Designing a minibinder against a fungal lipid transfer protein

The target is the phosphatidylglycerol/phosphatidylinositol transfer protein from Agaricales.

Target sequence: MNFLFVYTLATLFSVVFAQRAAIGFPNDGTSVTAGSKLLVEIDRGNSLSASQEVAIVIGLQSCPSSACAAPSDIMGSILYNGPFAPKLQANATFKPPHQNFTVTIPSTIAKGKAQLGVVHVSLIGAGQAPFLETFNITLNVV

Starting binder sequence: MSEKKLGIEQLIEALREAIKRALEIKKKKGFKVKYSDKEVDELLDEAEARMKNGESSAEIIEEVLEKVA

Structure prediction before any mutation:
């Protein structure tokens, strides 16, 4: 292994990271009340490649007694499924571009550990190839 | 058991909507789109059956995305 290979690998990681979305709010471990509304912030950093946002899907999986399954296996109750149009907010320039979603926690959800899972779909590159990623946080349902 | 099957159904419905939206956006941008809405539905119905039969959801999703690219 030479040092040139290490430099190339590091730059690839930076580009991949810049193309990904993330949950900016709420924080991992946040308590939420069954039946209440929840603000979910989805952040999307600027991309160096041609990209087109397509969709965000937000799900809530109750998993109080076991490890939560990945969102690609189990989404749970679908809280949002629709377009994604993240914007840099002029009055919150310390935040990355994002979109806020107000979702409702199902009133029938079991108390305890739950996973807030997100599927993010975009079109990437000159060929506009579909790209899908998932990410999640854990919530505590009270 | 019903939780796992419901999870697969909900994932497939989310993908169906997202893929159809992706292809509609491609069409509006002037790209050729080789899958109709009906063909997307057929692809995802097959994917759902494979997932319910125990095949990896992550691998099937990747295959679907490659086919509709």
């Amino acid at each position: 292994m030479n040092f040139l290979f290490v430099y190339t690998l590091a730059t690839l990681f930076s580009v991949v990271f810049a193309q990904r979305a993330a949950i900016g709010f709420p924080n991992d471990g946040t308590s939420v009340t069954a039946g209440s509304k929840l603000l979910v912030e989805i952040d999307r950093g600027n991309s160096l490649s041609a990209s087109q946002e397509v969709a965000i899907v937000i799900g809530l999986q109750s998993c109080p007694s076991s490890a939560c399954a990945a969102p690609s296996d189990i989404m749970g109750s679908i809280l949002y499924n629709g377009p994604f149009a993240p914007k840099l907010q002029a009055n919150a320039t310390f935040k990355p571009p994002h979109q806020n979603f107000t979702v409702t926690i199902p009133s029938t959800i079991a108390k305890g550990k739950a996973q807030l899972g997100v599927v993010h779909v975009s079109l990437i590159g000159a060929g506009q190839a579909p790209f899908l990623e998932t990410f999640n946080i854990t919530l505590n349902v009270v | 058991m019903s939780e796992k099957k419901l999870g697969i159904e909900q994932l497939i419905e989310a993908l169906r909507e997202a893929i159809k939206r992706a292809l509609e956006i491609k069409k509006k941008k002037g790209f050729k789109v080789k899958y109709s809405d009906k063909e997307v539905d057929e692809l995802l119905d097959e994917a759902e059956a494979r997932m319910k039969n125990g095949e990896s959801s992550a691998e099937i999703i990747e295959e679907v995305l490659e086919k509709v690219a």

All structures and binding effects described here are computed rather than measured.

The first trial puts tryptophan in place of Gln10 and serine in place of Ala14, both in the binder's first helix. The pair is predicted to diminish binding. Gln10 hydrogen bonds to the backbone of target Gly76 and rests against target Ile78, whereas tryptophan keeps only the Ile78 contact. Serine still meets target Val57, but brings a hydroxyl to a nonpolar neighbor. Either change could be costly, and the starting design remains the current lead.

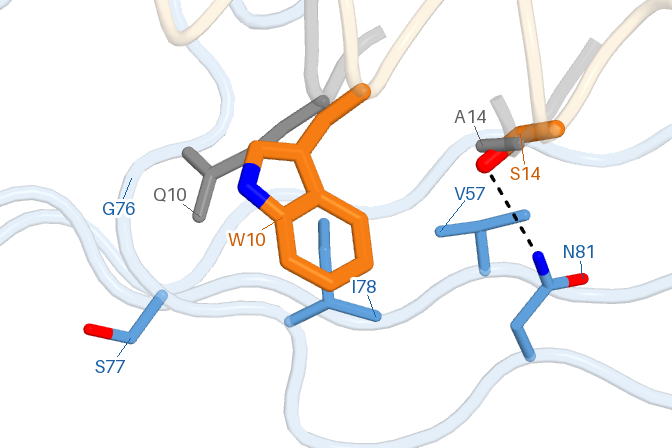
Tryptophan in place of Gln10 and serine in place of Ala14 near target Val57, Gly76 and Ile78, with old side chains gray, new ones orange and target residues blue. Here and below, any dashes link polar atoms that lie close in one sampled model; the discussion ignores those that don't recur across predictions.

The second trial gives the binder isoleucine in place of Ala18, in the first helix, and tryptophan in place of Val68, in the third. Predicted binding is diminished. Isoleucine extends alanine's contact with target Val121 to Ala55 and Val57, while tryptophan and the neighboring binder Ala69 settle against target Pro130. These added contacts do not explain the loss, and both mutations are dropped.

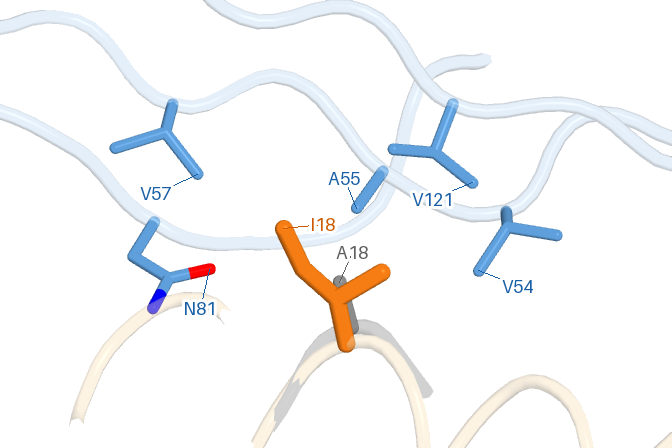
Isoleucine in place of Ala18, with target Ala55, Val57 and Val121.

Next come leucine in place of Glu13 and glutamine in place of Leu15 in the binder's first helix. Together they are predicted to diminish binding sharply, and no reliable bound structure emerges. In the current lead, Glu13 has no lasting target contact and Leu15 only grazes target Leu132. Exchanging polar and nonpolar character at these positions might disturb the binder's own fold, but that is conjecture.

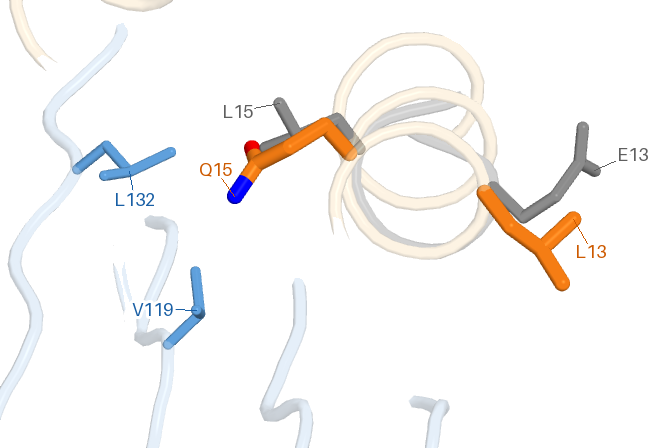
Leucine in place of Glu13 and glutamine in place of Leu15, with target Val119 and Leu132.

With isoleucine in place of the binder's Gln10 and tyrosine in place of its Leu15, predicted binding is essentially unchanged. Isoleucine gives up the hydrogen bond to target Gly76 but stays against target Ile78. The tyrosine ring reaches target Val119 and Leu132, while binder Ile61 loses its own contact with Leu132. Gains and losses may cancel, and the current lead stays as it is.

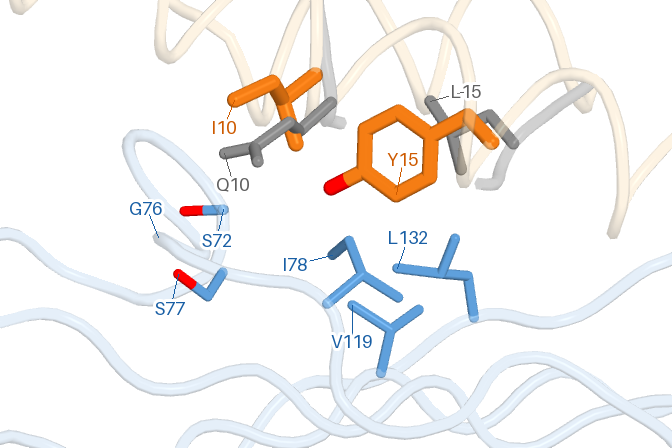
Isoleucine in place of Gln10 and tyrosine in place of Leu15, with target Gly76, Ile78, Val119 and Leu132.

The fifth trial uses glutamine in place of Arg21 and isoleucine in place of Lys26, farther along the binder's first helix. The prediction is greatly diminished binding, with no dependable placement on the target. Arg21 ordinarily lies against target Val54 and hydrogen bonds to its backbone, and Lys26 lies against target Leu123. Both mutations remove a long, positively charged side chain, so their effects cannot be separated. Neither is kept.

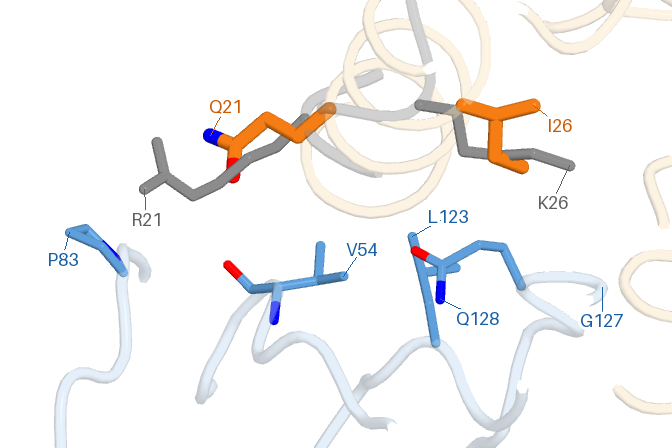
Glutamine in place of Arg21 and isoleucine in place of Lys26, with target Val54, Leu123 and Gln128.

Arginine in place of Gln10 and phenylalanine in place of Leu11, adjacent in the binder's first helix, are predicted to leave binding about the same. Arginine preserves the hydrogen bond to the backbone of target Gly76, leaning on that residue instead of Ile78. Leu11 only brushes target Pro71, Ser72 and Met75, whereas phenylalanine sits against Ser72, Met75 and Val119. There appears to be room for a ring, but the pair offers no advantage and is set aside.

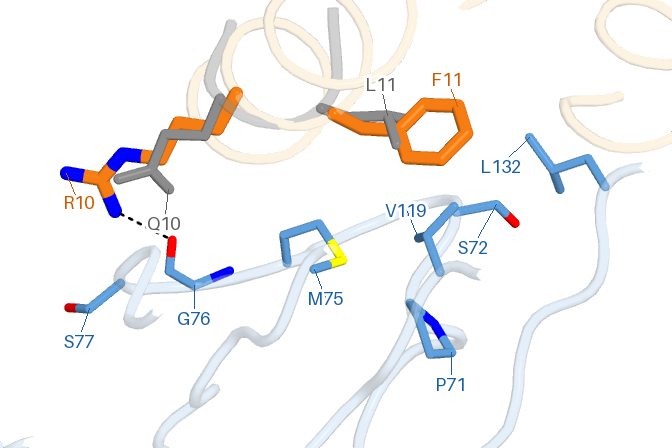
Arginine in place of Gln10 and phenylalanine in place of Leu11, with target Ser72, Met75, Gly76 and Val119.

The seventh trial combines serine in place of Ala14 with methionine in place of Phe31, in the loop after the binder's first helix. This is predicted to diminish binding, and the current lead stands. Serine still touches target Val57, and methionine covers target Gly127 and Gln128 as phenylalanine does. Ser14 has now appeared in two weaker designs, suggesting that a hydroxyl suits Val57 poorly, although losing the flat aromatic ring could also matter.

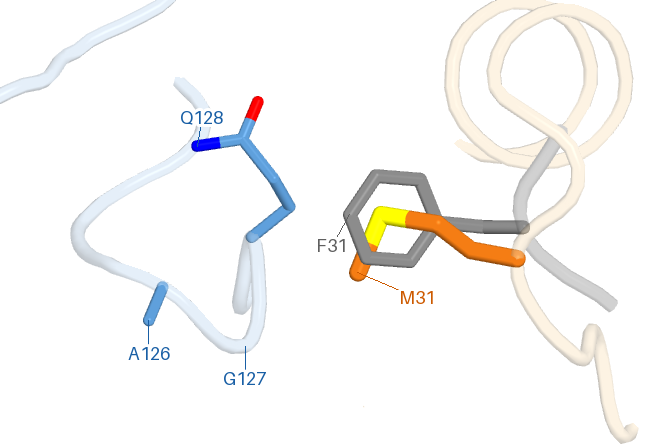
Methionine in place of Phe31, with target Ala126, Gly127 and Gln128.

Glutamine in place of Glu13 and lysine in place of Glu17, a turn apart on the binder's first helix, are predicted to boost binding. Position 13 makes no lasting target contact before or after. Glu17 rests against target Asn81 and hydrogen bonds to it, while lysine bonds to that residue's backbone. Removing two negative charges may help near a target surface that includes Glu53 and Asp73. Both mutations pass into the current lead.

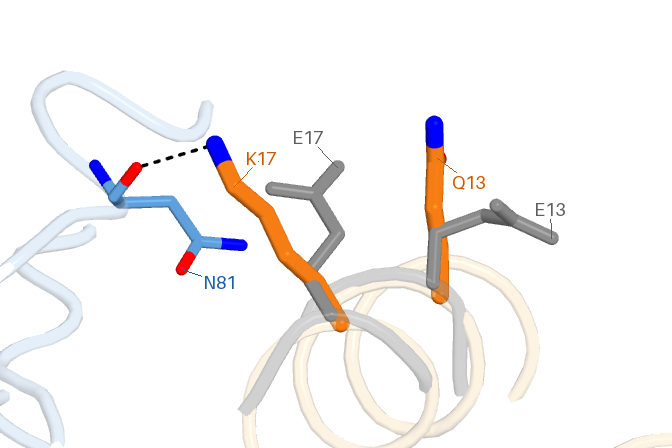
Glutamine in place of Glu13 and lysine in place of Glu17, with target Asn81.

The ninth trial introduces leucine in place of Ala18 and valine in place of Leu65, on the binder's first and third helices. A steep decline in binding is predicted, and the complex cannot be modelled with confidence. In the current lead, Ala18 meets target Val121 and Leu65 meets target Leu132. Valine is shorter than leucine and less comfortable in a helix, so it may fail to support the Leu132 contact. This trial alone cannot assign the loss to either mutation, and both are discarded.

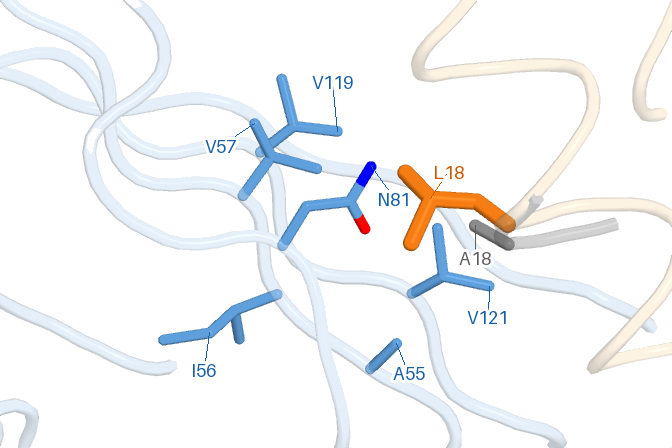
Leucine in place of Ala18, with target Ala55, Val57, Val119 and Val121.

Now the binder takes leucine in place of Gln10 and glutamate in place of Lys29, toward opposite ends of its first helix. Predicted binding is strongly diminished. Leucine loses the hydrogen bond to target Gly76 and scarcely reaches target Ile78. Position 29 switches its hydrogen bond from target Gln128 to Gln52, while binder Ile25 loses contact with Gln52 and binder Lys26 gains a bond to the Gln128 backbone. Loose packing at position 10 or the added negative charge could be responsible. The current lead is retained.

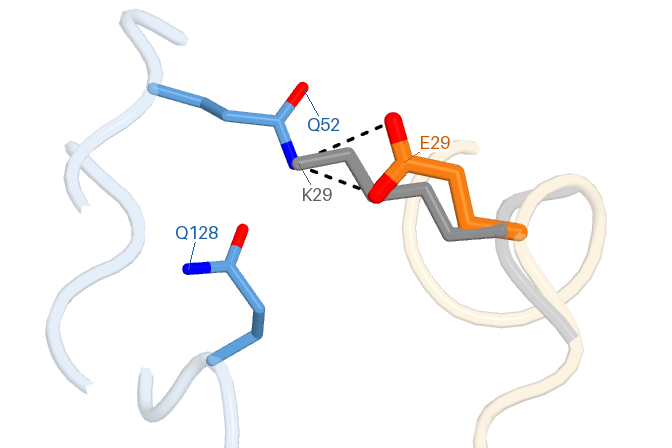
Glutamate in place of Lys29, with target Gln52 and Gln128.

The eleventh trial has asparagine in place of Gly7, near the start of the binder's first helix, and arginine in place of Glu66, in its third. The result is a predicted boost in binding. Glycine barely reaches target Asp73, whereas asparagine has a side chain to lay against target Ile74. Binder Ile61 also makes contact with target Ser72. Position 66 stays clear of the target, so any contribution is probably indirect, perhaps through charge. Both mutations join the current lead.

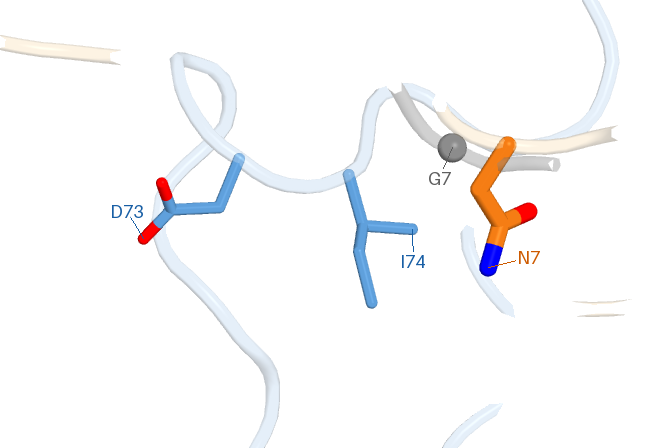
Asparagine in place of Gly7, with target Asp73 and Ile74.

Isoleucine in place of the binder's Gln10, together with serine in place of its Lys17, is predicted to boost binding. Isoleucine trades the hydrogen bond to target Gly76 for nonpolar contact with target Ile78. The much smaller serine still hydrogen bonds to target Asn81, though binder Arg21 loses its bond to the backbone of target Val54. Those two backbone bonds therefore seem dispensable here. Ile10 gave no net gain alongside Tyr15, so it cannot be credited alone. This design becomes the current lead.

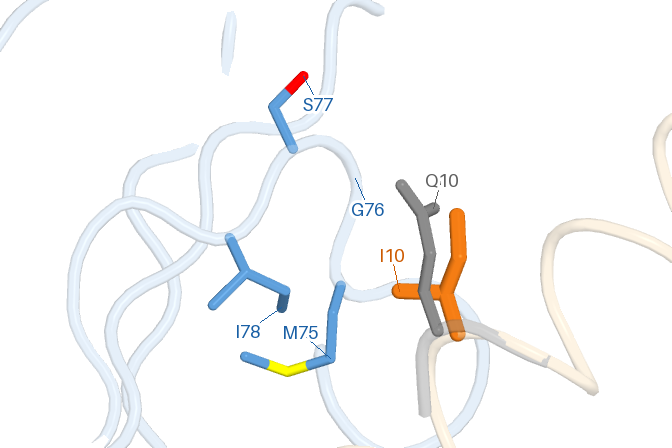
Isoleucine in place of Gln10, with target Gly76 and Ile78.

The thirteenth trial places methionine in place of Ala18 and glutamine in place of Lys26 in the binder's first helix. Binding is predicted to diminish greatly. Methionine spreads from target Val121 to Ala55, Val57 and Val119. Glutamine keeps lysine's hydrogen bond to the backbone of target Gln128 and also touches target Leu123, and binder Arg21 regains its bond to target Val54. The contacts offer no explanation, although the lost positive charge is a possible cause. Neither mutation is carried forward.

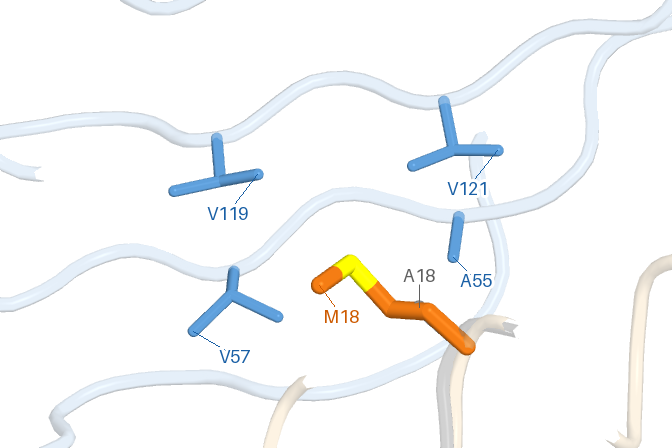
Methionine in place of Ala18, with target Ala55, Val57, Val119 and Val121.

With glutamate in place of Arg21 and valine in place of Ala69, the binder's last residue, predicted binding is severely diminished. Arginine spans target Val54 and Gly82, but the shorter glutamate reaches only Val54, and binder Ser17 loses its hydrogen bond to target Asn81. Binder Val69 and Leu65 gain contact with target Pro130, evidently without compensating. Reduced reach and reversed charge at position 21 are plausible causes, and the current lead holds.

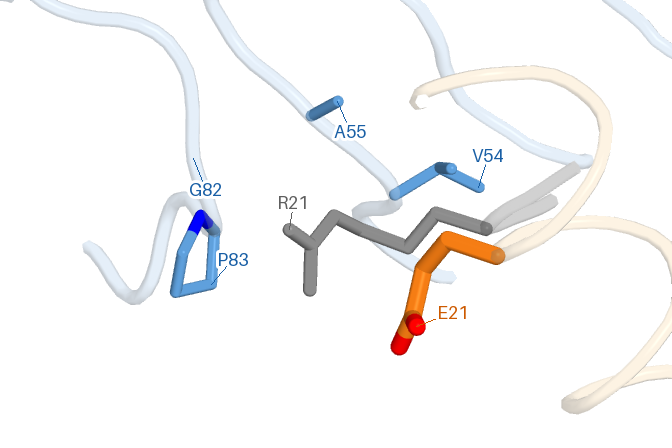
Glutamate in place of Arg21, with target Val54 and Gly82.

The fifteenth trial tests leucine in place of Ile10 and phenylalanine in place of Leu15 in the binder. This pair is predicted to diminish binding substantially and is not kept. Leucine still meets target Ile78. Phenylalanine reaches target Val119 and Leu132 while binder Ile61 loses Leu132, the same exchange seen with tyrosine. Since the tyrosine design held level with Ile10, and Leu10 appears in two large losses, leucine's shape may fit poorly here. The contacts alone do not settle it.

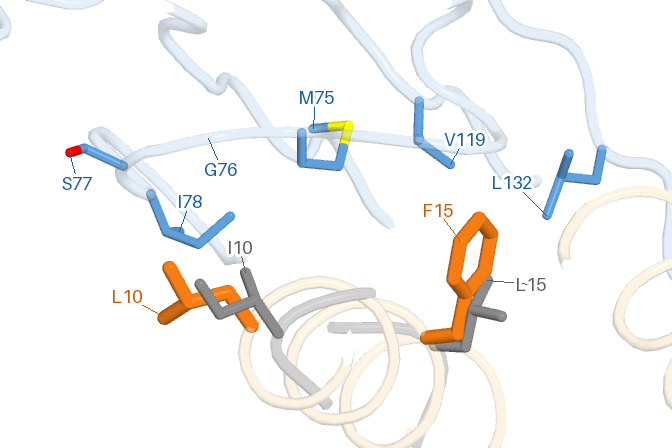
Leucine in place of Ile10 and phenylalanine in place of Leu15, with target Ile78, Val119 and Leu132.

Methionine in place of the binder's Arg21 and asparagine in place of its Lys26 are predicted to diminish binding. The binder shifts, with methionine touching target Val54 and Leu123 instead of Val54 and Gly82, and position 26 moving its backbone bond from target Gln128 to Gly127. Binder Asn7 gains hydrogen bonds to the backbone of target Pro71, Ser72 and Asp73. However, binder Ala14, Ser17 and Ala22 lose their respective partners, target Val57, Asn81 and Val54. New bonds at one end apparently cannot repay looser contact in the middle, and the current lead is unchanged.

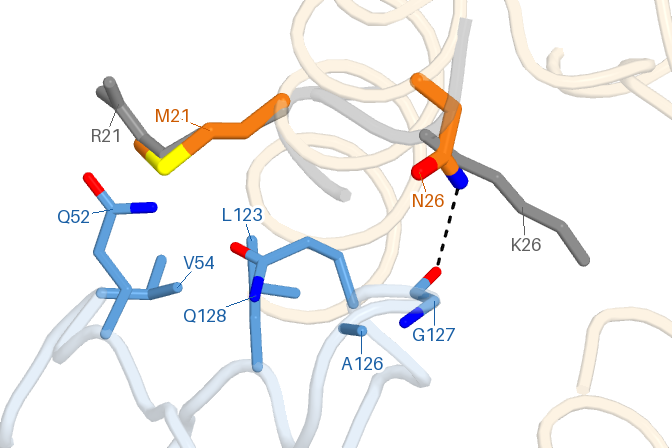
Methionine in place of Arg21 and asparagine in place of Lys26, with the old binder laid onto the new pose, near target Val54, Leu123, Gly127 and Gln128.

The seventeenth trial brings tryptophan in place of Ala22 and leucine in place of Ile25 to the binder's first helix. Predicted binding is drastically diminished, and no credible complex is found. Ala22 normally sits against target Val54, and Ile25 against target Gln52, Val54 and Leu123. A large indole may not fit where a methyl group already touches the target, though the altered branching at position 25 could contribute. Both are dropped.

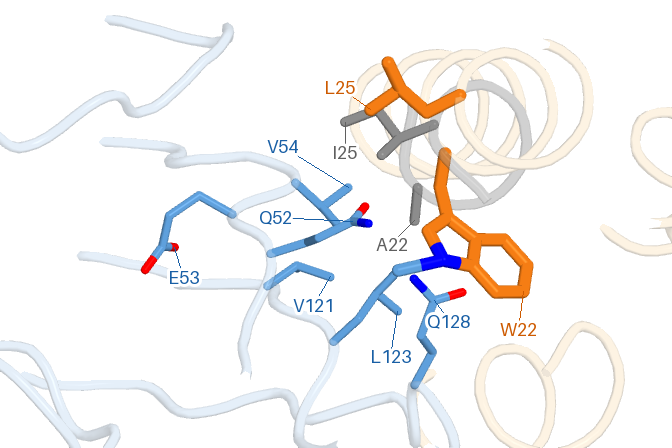
Tryptophan in place of Ala22 and leucine in place of Ile25, with target Gln52, Val54 and Leu123.

Leucine in place of the binder's Ala18, paired with isoleucine in place of its Lys29, is predicted to boost binding. Where alanine touches only target Val121, leucine covers Ala55, Val57, Val119 and Val121, a nonpolar patch on the target's strands. Isoleucine rests against target Gln128 instead of hydrogen bonding to it. Methionine reached the same patch in a much weaker design, so coverage alone is not enough, and side-chain shape or the accompanying mutation may matter. The earlier loss with Leu18 now points more toward Val65, although the surrounding sequence has changed. Both mutations enter the current lead.

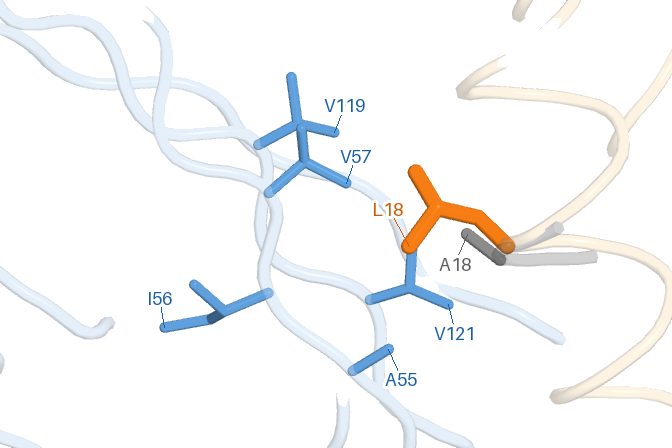
Leucine in place of Ala18, with target Ala55, Val57, Val119 and Val121.

The nineteenth trial uses glycine in place of Lys27, in the binder's first helix, and arginine in place of Ser57, in its third. Binding is predicted to diminish, so neither is adopted. Serine only skims target Ser72 and Asp73, while arginine lies against Asp73 and hydrogen bonds to its backbone. Position 27 has no lasting target contact in either design. The interface does not account for the loss, but glycine's flexibility may destabilize the helix.

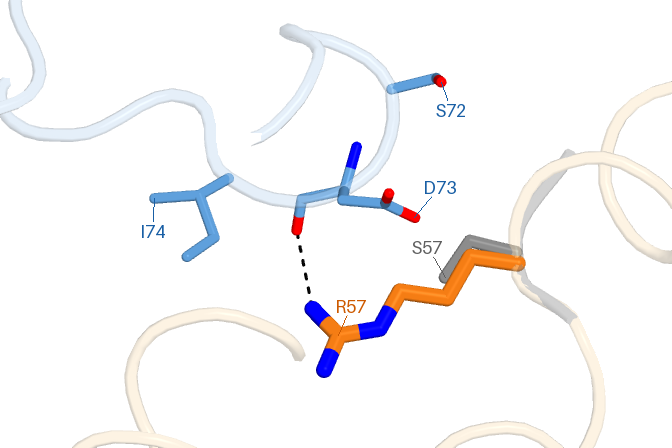
Arginine in place of Ser57, with target Ser72, Asp73 and Ile74.

The best design overall comes from the eighteenth trial. It differs from the start by Asn7, Ile10, Gln13, Ser17, Leu18, Ile29 and Arg66, and is predicted to bind far better, with a confidently modelled interface.

Final binder sequence: MSEKKLNIEILIQALRSLIKRALEIKKKIGFKVKYSDKEVDELLDEAEARMKNGESSAEIIEEVLRKVA

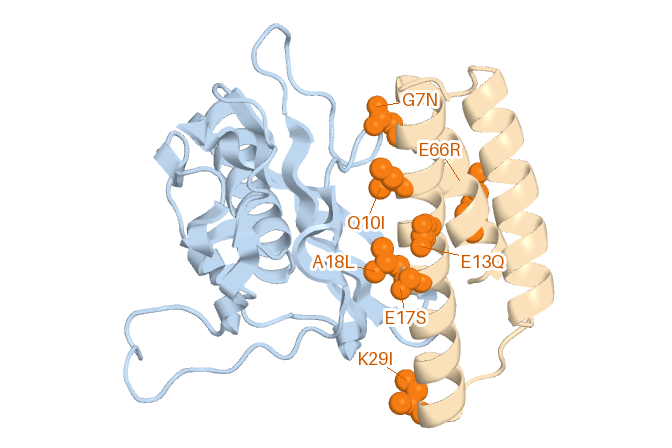
The whole final complex, with the target pale blue, the binder pale orange and side chains that differ from the start as orange spheres.

The predictions favor a binder that lays one helix across the target's nonpolar strands with side chains of closely matched size. At the center, binder Leu18 covers target Ala55, Val57, Val119 and Val121, flanked by small alanines at positions 14 and 22 against target Val57 and Val54. Branched nonpolar residues extend this surface, with binder Ile10 on target Ile78, binder Ile25 on target Gln52, Val54 and Leu123, and binder Ile61 and Leu65 reaching from the third helix to target Leu132.

Around the edges, the predictions favor a small hydrogen-bonding residue at binder position 17 for target Asn81, a long arginine at 21 over target Val54 and Gly82, and lysine at 26 bonding to the backbone of target Gly127 and Gln128. Binder Ile29 and Phe31 cover that same target loop, while binder Asn7 and Leu11 meet target Ile74 and Ser72 at the other end.

Because every mutation was tested with a partner, the cautions are provisional. The predictions argue against replacing binder Arg21 or Lys26, adding negative charge, putting leucine at position 10 or serine at 14, enlarging Ala22, shortening Leu65, and introducing glycine into the first helix. Added contacts alone are an unreliable guide to predicted binding, particularly when they come at the expense of those along the middle of that helix.